A minibinder against a transcriptional repressor from Oscillospiraceae

The starting design was a helical minibinder of 72 residues that laid its first helix, the following loop and its third helix against a transcriptional repressor from Oscillospiraceae. All structures and binding outcomes here are computational predictions, and none has been measured.

Target, possibly one domain of the protein: MKQQRNTRQRQLVLDVVRGRRDHPTAEQIYQSVREQDAHVSRGTVYRNLNLLCDNREIYRVVMSNSDRFDLRTDPHYHMHCLVCDSVVDVPYTYDRAYDETLEQETGYRVLCHHMVVEGVCPDCQRSETGSVQ

Starting binder: RRKKEDSDQLWQIAAQVPDEEDDEELIDRVERQLEALIDRVGRDGNEEALAIGVQALAEFRAERAARRARRQ

Structure prediction before any mutation:
Amino acid sequence: MKQQRNTRQRQLVLDVVRGRRDHPTAEQIYQSVREQDAHVSRGTVYRNLNLLCDNREIYRVVMSNSDRFDLRTDPHYHMHCLVCDSVVDVPYTYDRAYDETLEQETGYRVLCHHMVVEGVCPDCQRSETGSVQ
Amino acid sequence: RRKKEDSDQLWQIAAQVPDEEDDEELIDRVERQLEALIDRVGRDGNEEALAIGVQALAEFRAERAARRARRQ
């Protein structure tokens, strides 16, 4: 009974994350989960997010503000607009050659690296200069 | 700026009480931590974190009351 409920709640959290591509925060995930099950607490949502990240079923994107959650678990890069707070995947391939260079230079075994590029998205740039294109 | 620390702390505090927890000393301690965070956030002027924290405390108290009702 308790294990079946925990599995259902974990699956609900996973489904919410997997249904989105906008890199939601824990608060956004919590609000979506509550729309389907009003009894789920913030604590339950966050514990399940941690479990799913630990199991590599989702990925936590470490951000300068609130962390985000991502259905993709392969190494890849993100862009963060500091004006509208949006987060998108960078369209370029993960650079494994950088990891290999670091191994040669430092002697570490490099497992992966992460990058979040901070900037201003095209839509926010247009709003700043809306009188001229 | 304290926006990231406050939000992360809120979620970390909320995760300390498992579902179906009966340890009233733990639950009391967590509620006090939420109250302290809200007080600090209010002093710092972080309006977004304050609104979320006040809502989270209200939800925590409601769940605490529901746990007590289920034990009867």
């Amino acid at each position: 009974m308790k294990q079946q409920r925990n599995t259902r709640q974990r699956q609900l959290v996973l489904d919410v994350v997997r249904g989105r591509r906008d890199h939601p925060t824990a608060e956004q995930i919590y609000q979506s989960v509550r729309e389907q099950d009003a009894h789920v607490s913030r604590g339950t949502v966050y514990r399940n997010l941690n479990l799913l990240c630990d199991n590599r079923e989702i990925y936590r994107v470490v951000m300068s503000n609130s962390d985000r959650f991502d259905l993709r678990t392969d190494p890849h890069y993100h862009m963060h607009c500091l004006v509208c707070d949006s987060v998108v995947d960078v369209p370029y391939t993960y650079d494994r050659a950088y990891d290999e260079t670091l191994e040669q230079e430092t002697g570490y075994r490099v497992l992966c690296h992460h990058m979040v590029v901070e900037g201003v998205c095209p839509d926010c740039q247009r709003s700043e200069t809306g009188s001229v294109q | 700026r304290r926006k990231k620390e406050d939000s992360d702390q809120l979620w970390q505090i909320a995760a300390q009480v498992p579902d179906e927890e009966d340890d009233e000393e733990l639950i009391d301690r967590v509620e006090r931590q939420l109250e302290a965070l809200i007080d600090r956030v209010g002093r710092d002027g972080n309006e977004e974190a304050l609104a979320i924290g006040v809502q989270a405390l209200a939800e925590f108290r409601a769940e605490r009351a529901a746990r007590r009702a289920r034990r009867q």

Binder Trp11 sat among the target's Ala26, Glu27, Tyr30, Arg42 and Tyr46. Around it, binder Lys4, Asp19 and Glu59 formed salt bridges with target Asp67, Arg47 and Arg42, respectively. Each variant was made from the best design so far, the baseline, and compared with it.

The first variant was p.Ala15Arg + p.Pro18Tyr. Binder Ala15 packed against target Tyr46 and hydrogen-bonded through its backbone to Arg47, which loop residue Pro18 only brushed. The result was a large predicted loss, with no reliable pose. A long cation beside target Arg47 may be unwelcome, although the tyrosine could also be responsible.

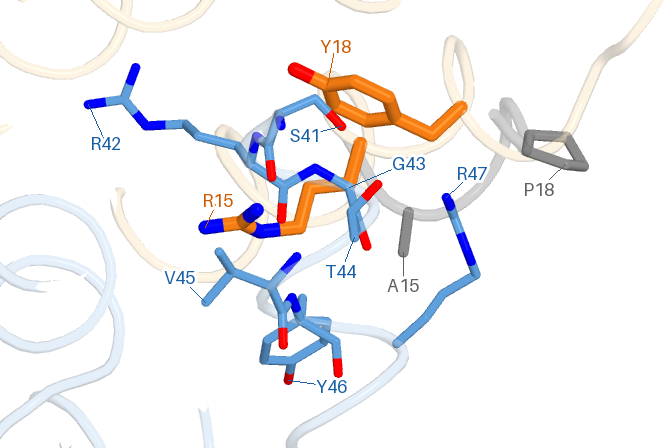
The p.Ala15Arg + p.Pro18Tyr variant overlaid on the earlier pose near target Tyr46 and Arg47, with old side chains gray, new ones orange and target residues blue. The close-ups each come from a single predicted structure, whose polar contacts are dashed; the text counts only contacts that most of the models share.

Next, p.Ala15Leu + p.Asp19Ser altered the same alanine and the loop aspartate that bound target Thr44 and Arg47. Predicted binding fell sharply, and the pose became uncertain. Serine cannot form a salt bridge, and leucine may have crowded the target surface.

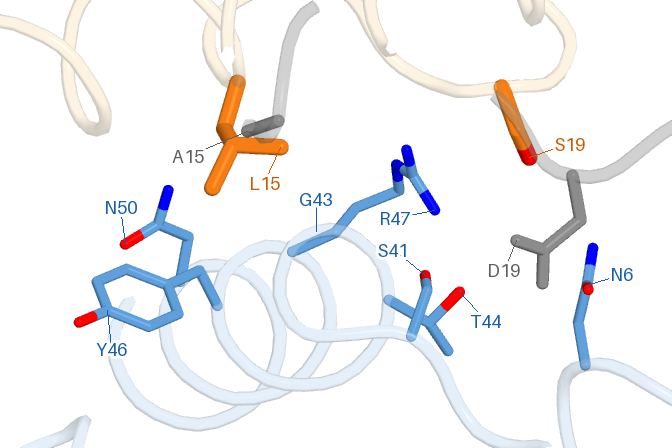
The p.Ala15Leu + p.Asp19Ser changes beside target Thr44, Tyr46 and Arg47.

In p.Ala14Glu + p.Ala56Leu, the first alanine had grazed target Arg42, Gly43 and Arg47, while the second, in helix 3, rested on Arg42. This gave a predicted loss and no dependable pose. One or both sites may lack room for the larger residue.

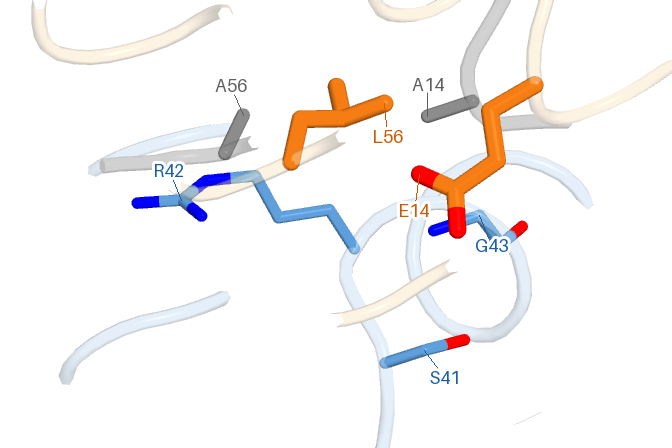
The p.Ala14Glu + p.Ala56Leu changes near target Ser41, Arg42 and Gly43.

The pair p.Lys4Glu + p.Pro18Ile replaced the loop proline and a lysine that lay along target Met63 to Asn65 and paired with Asp67. A large predicted loss followed, without a settled pose. Reversing the charge beside target Asp67 is a plausible cause, as is losing proline's restraint on the loop.

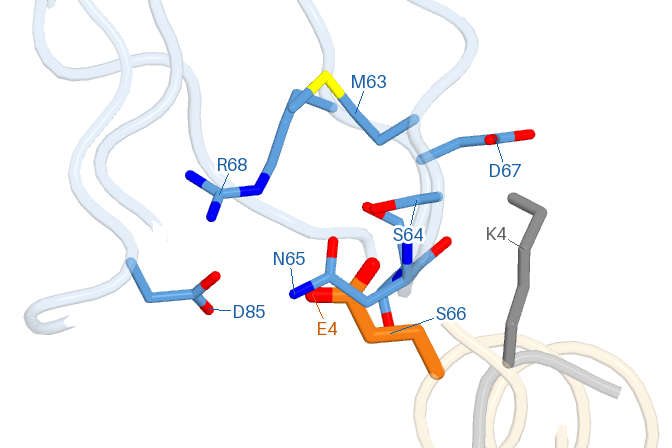
The p.Lys4Glu change overlaid on the earlier pose near target Asn65 and Asp67.

Then came p.Glu20Ile + p.Glu59Arg. Binder Glu20 scarcely reached target Arg5, whereas Glu59 packed on and hydrogen-bonded to Tyr30 besides pairing with Arg42. The predicted loss was large, and no pose was trustworthy. An arginine facing target Arg42 would turn attraction into repulsion, though that change was not tested alone.

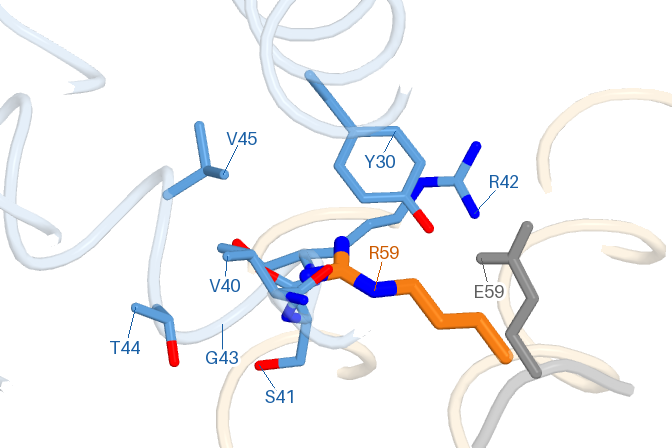
The p.Glu59Arg change overlaid on the earlier pose near target Tyr30 and Arg42.

The single change p.Trp11Phe addressed the helix 1 residue lodged among target Ala26, Glu27, Tyr30, Arg42 and Tyr46. It brought a predicted gain and became the baseline. Phenylalanine kept those contacts except Tyr30 in this model, so the smaller ring probably fitted more comfortably against the target's aromatic and aliphatic surfaces.

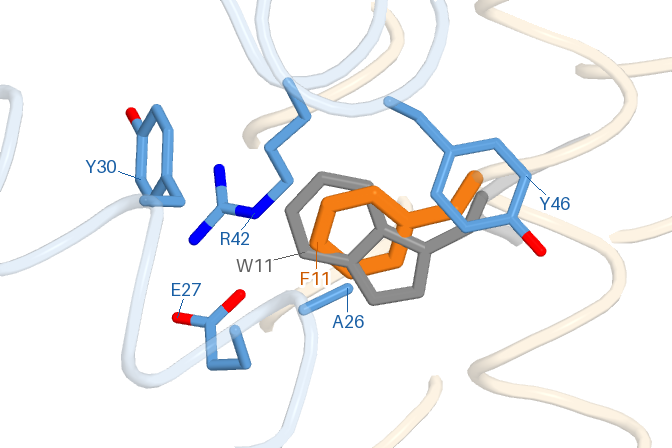
The p.Trp11Phe change among target Ala26, Glu27, Tyr30, Arg42 and Tyr46.

With p.Phe11Arg + p.Glu63Leu, that ring was exchanged along with a helix 3 glutamate then hydrogen-bonded to target Ser41 and Thr44. The variant suffered a large predicted loss and could not be placed confidently. Arginine would bring positive charge close to target Arg42, and leucine could not maintain the hydrogen bonds.

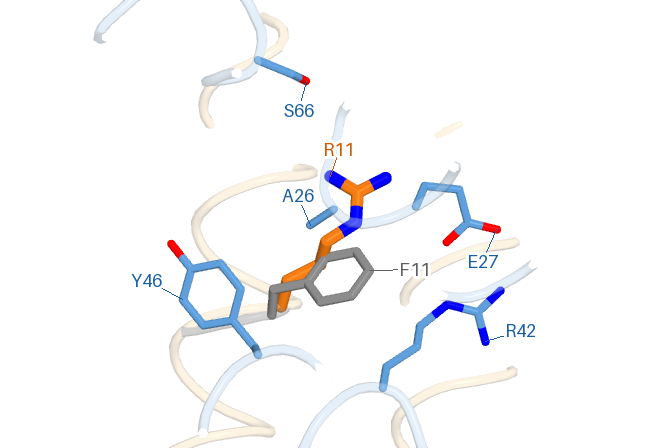
The p.Phe11Arg change overlaid on the earlier pose near target Glu27, Arg42 and Tyr46.

The change p.Phe11Tyr added a hydroxyl to the ring packed against target Ala26, Glu27, Arg42 and Tyr46. Predicted binding was essentially unchanged, and Phe11 stayed. Tyrosine preserved the packing and added hydrogen bonds to target Glu27 and Arg42, which perhaps only repaid the cost of taking these polar groups away from water.

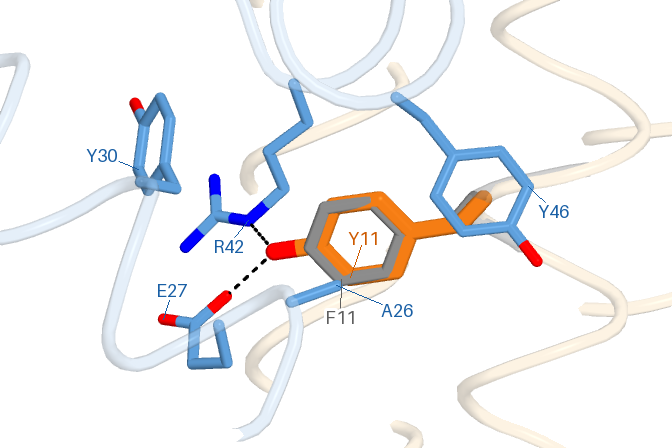
The p.Phe11Tyr change near target Glu27, Arg42 and Tyr46.

In p.Glu20Asp + p.Ala56Thr, the glutamate had by now been lying against target Lys2, and the alanine was just within reach of Arg42. A predicted gain made this the baseline. Asp20 formed a salt bridge with target Lys2, Thr56 still only skimmed Arg42, and binder Glu63 stopped packing on Ser41. The new charge pair may have helped, but this comparison could not divide the credit.

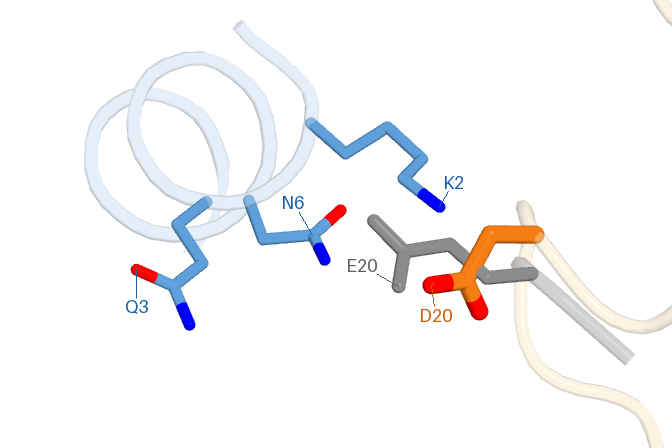
The p.Glu20Asp change beside target Lys2, Gln3 and Asn6.

The variant p.Ala15Asp + p.Gln55Glu put acids in place of the alanine against target Tyr46 and Arg47 and a helix 3 glutamine hydrogen-bonded to Arg42. It produced a large predicted loss. Yet Asp15 gained a hydrogen bond to target Asn50 while losing the backbone bond to Arg47, Glu55 paired with Arg42, and binder Thr56 also bonded to that arginine. Burying a carboxylate against target Tyr46 may have cost more than these additions returned.

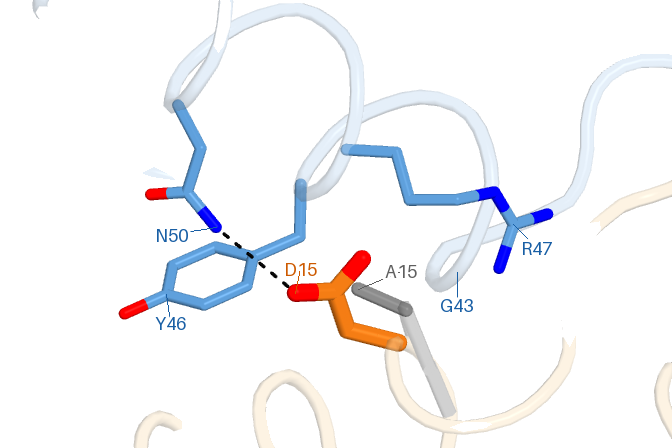
The p.Ala15Asp change near target Tyr46, Arg47 and Asn50.

Next was p.Val17Leu, at a loop residue whose backbone hydrogen-bonded to target Arg47. The outcome was a predicted loss. That bond survived, and the backbone of binder Ala14 gained another to Arg47, so the contacts do not explain the result.

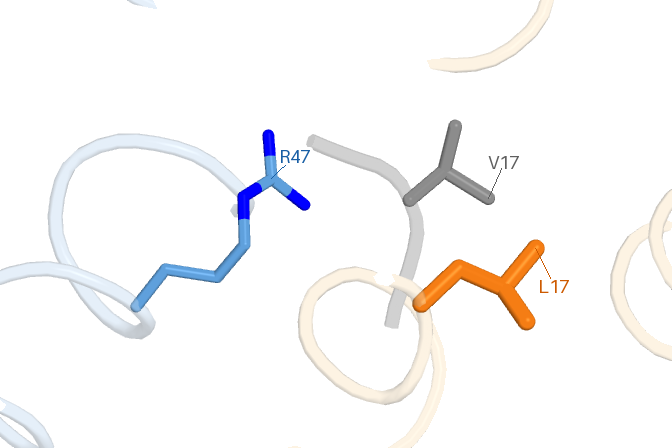
The p.Val17Leu change beside target Arg47.

The pair p.Gln12Met + p.Glu59Trp replaced a glutamine packed on target Tyr46 and the glutamate engaging Tyr30, Ser41 and Arg42. Modelled binding dropped steeply, leaving no reliable pose. Tryptophan is bulky and cannot reproduce the salt bridge, a likely explanation, though methionine may have contributed.

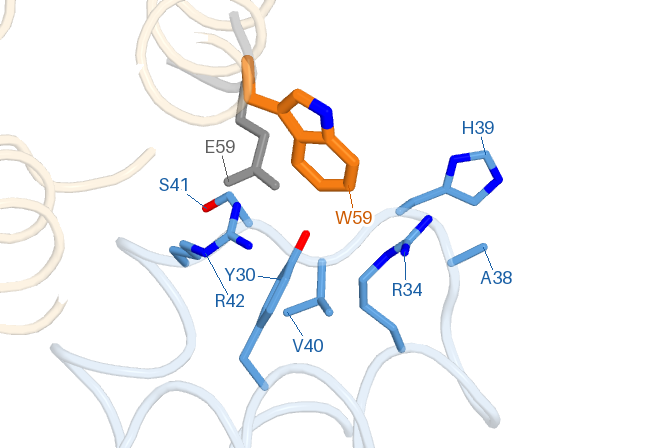
The p.Glu59Trp change near target Tyr30, Ser41 and Arg42.

In p.Phe11Ile + p.Pro18Leu, the ring, which in this baseline also reached target Tyr30, changed together with the proline near Arg47. There was a large predicted loss. Ile11 retained only target Arg42 and Tyr46, while Leu18 packed on Arg47. Binder Asp8 moved from target Asp67 to Tyr46, Gln12 bonded to Asn50, and Asp19 lost its bond to Thr44. An underfilled site may have let the binder shift, as might the altered loop.

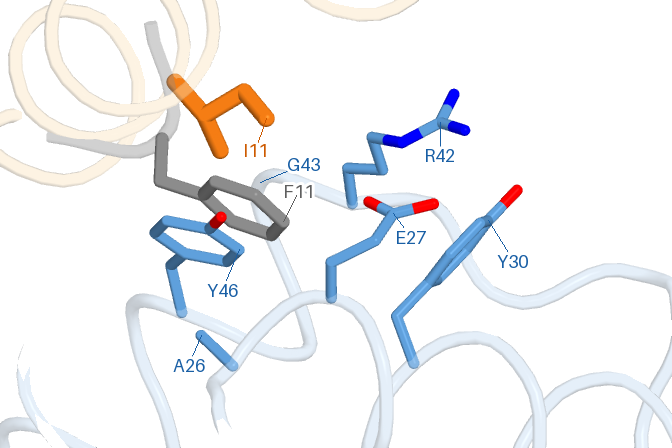
The p.Phe11Ile change among target Ala26, Glu27, Tyr30, Arg42 and Tyr46.

The reversion p.Thr56Ala trimmed a side chain in only glancing contact with target Arg42. It gave a predicted loss. Alanine grazed the same arginine, so the contacts offer little explanation, but the comparison showed that threonine contributed in its own right.

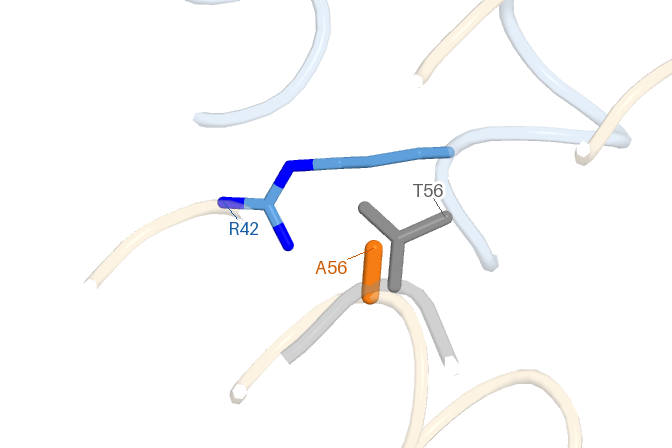
The p.Thr56Ala change beside target Arg42.

With p.Phe11Gln, a flexible amide replaced the ring between target Tyr30, Arg42 and Tyr46. This alone caused a large predicted loss, and no convincing pose emerged. The site apparently needed a broad, flat surface that glutamine could not supply.

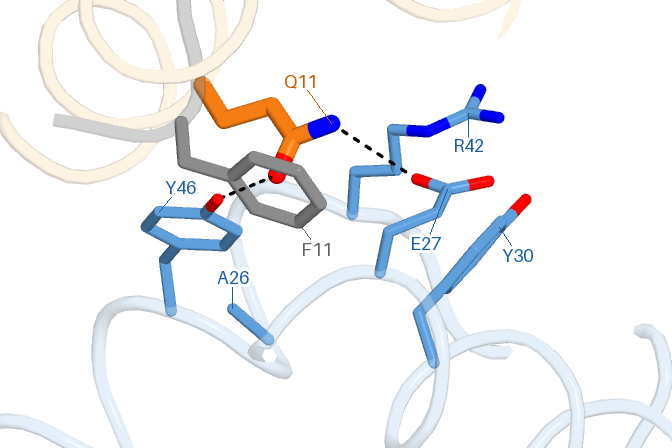
The p.Phe11Gln change among target Glu27, Tyr30, Arg42 and Tyr46.

Both changes in p.Gln12His + p.Ala14Pro lay in helix 1, where Gln12 leaned on target Tyr46 and Ala14 lightly touched Gly43 and Arg47. The predicted loss was large and the pose uncertain. Proline lacks the amide hydrogen that a helix uses and may have distorted this one, though histidine's effect was not separated.

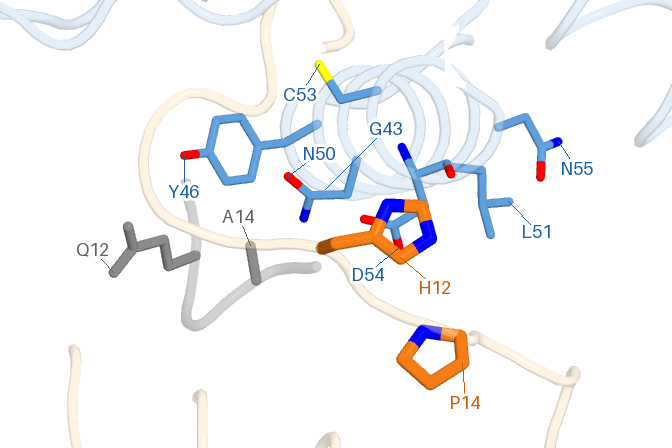
The p.Gln12His + p.Ala14Pro variant overlaid on the earlier pose near target Gly43, Tyr46 and Asn50.

The variant p.Pro18Leu + p.Glu63Leu changed the proline bordering target Arg47 and the glutamate bonded to Ser41 and Thr44. It showed a large predicted loss, with no dependable placement. A looser loop, missing hydrogen bonds or both could account for it.

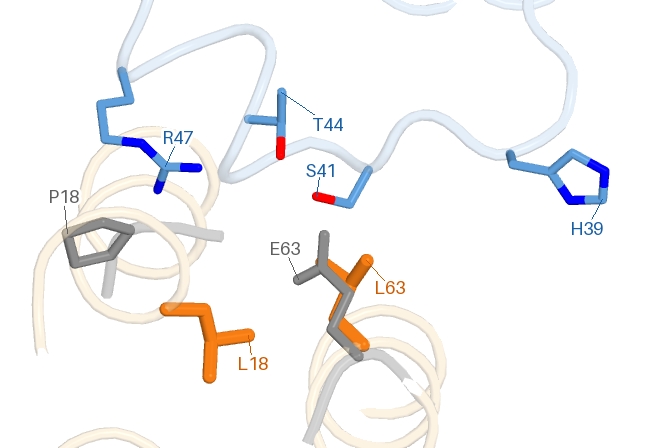
The p.Pro18Leu + p.Glu63Leu variant overlaid on the earlier pose near target Ser41, Thr44 and Arg47.

In p.Ser7Ile + p.Asp19Glu, the helix 1 serine had no consistent target contact, while the aspartate bound target Thr44 and Arg47. This yielded a large predicted gain and became the baseline. Ile7 just brushed target Glu27, and Glu19 kept the Thr44 bond while switching its salt bridge to Arg5. The longer acid may have reached a better partner, but neither change was tested alone.

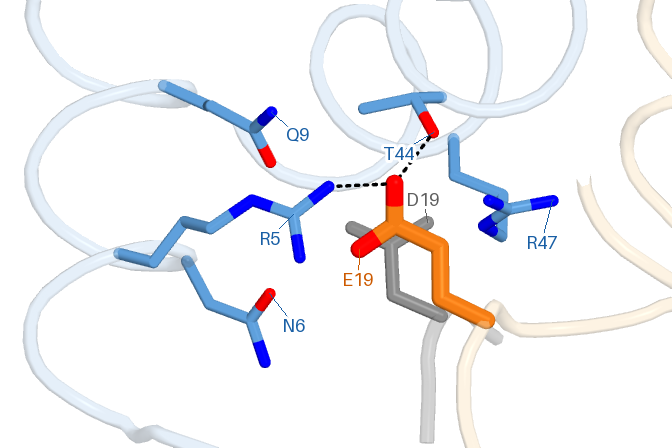
The p.Asp19Glu change near target Arg5, Thr44 and Arg47.

The pair p.Phe11Trp + p.Ala15Leu enlarged the central ring and the alanine one turn along, both of which packed on target Tyr46. A large predicted loss resulted, with no reliable pose. Crowding seems likely: tryptophan had been accommodated at the start, although less well than phenylalanine, and both variants carrying Leu15 fared badly.

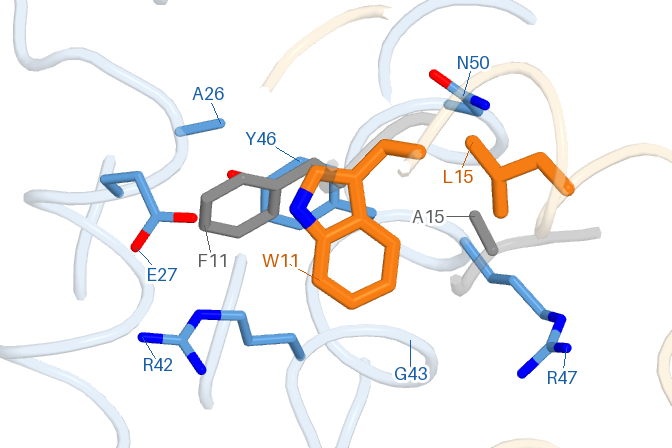
The p.Phe11Trp + p.Ala15Leu changes near target Arg42, Tyr46 and Arg47.

The best design therefore carried p.Ser7Ile + p.Trp11Phe + p.Asp19Glu + p.Glu20Asp + p.Ala56Thr, with a confidently modelled interface and a large predicted gain over the start.

Final binder: RRKKEDIDQLFQIAAQVPEDEDDEELIDRVERQLEALIDRVGRDGNEEALAIGVQTLAEFRAERAARRARRQ

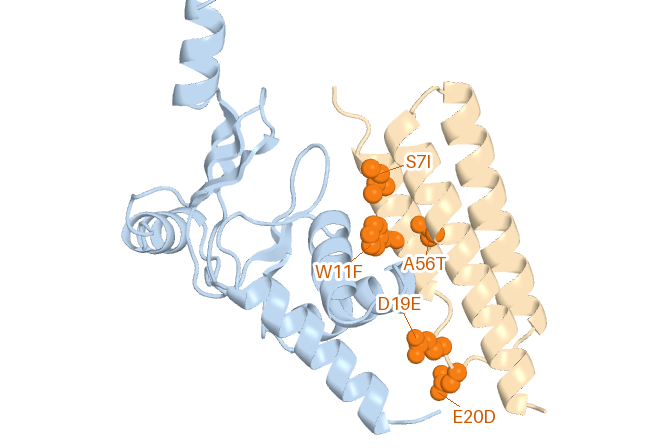
The final complex, with the target pale blue, the binder pale orange and side chains that differ from the start as orange spheres.

For this target, the predictions favor a single aromatic ring, phenylalanine or tyrosine, at binder position 11, facing target Ala26, Glu27, Tyr30, Arg42 and Tyr46. Next to it they favor a small Ala15 against target Tyr46, and valine over leucine at position 17, whose backbone binds Arg47. On helix 3, threonine is preferred to alanine at position 56, beside target Arg42.

Around that core, the favored design presents acids to basic and polar groups: Glu19 to target Arg5 and Thr44, Glu59 to Tyr30 and Arg42, and Glu63 to Ser41. It also has Ile7 and Asp20, and keeps Lys4, which ended up paired with target Asp85. These preferences, like that for Ala15, rest on paired changes and are less certain individually. With the same caution, the predictions argue against bulk or charge at position 15, proline within helix 1, and replacing Pro18 or the acids at 59 and 63. They also disfavor giving up the ring at position 11, and show that extra polar contacts need not improve predicted binding.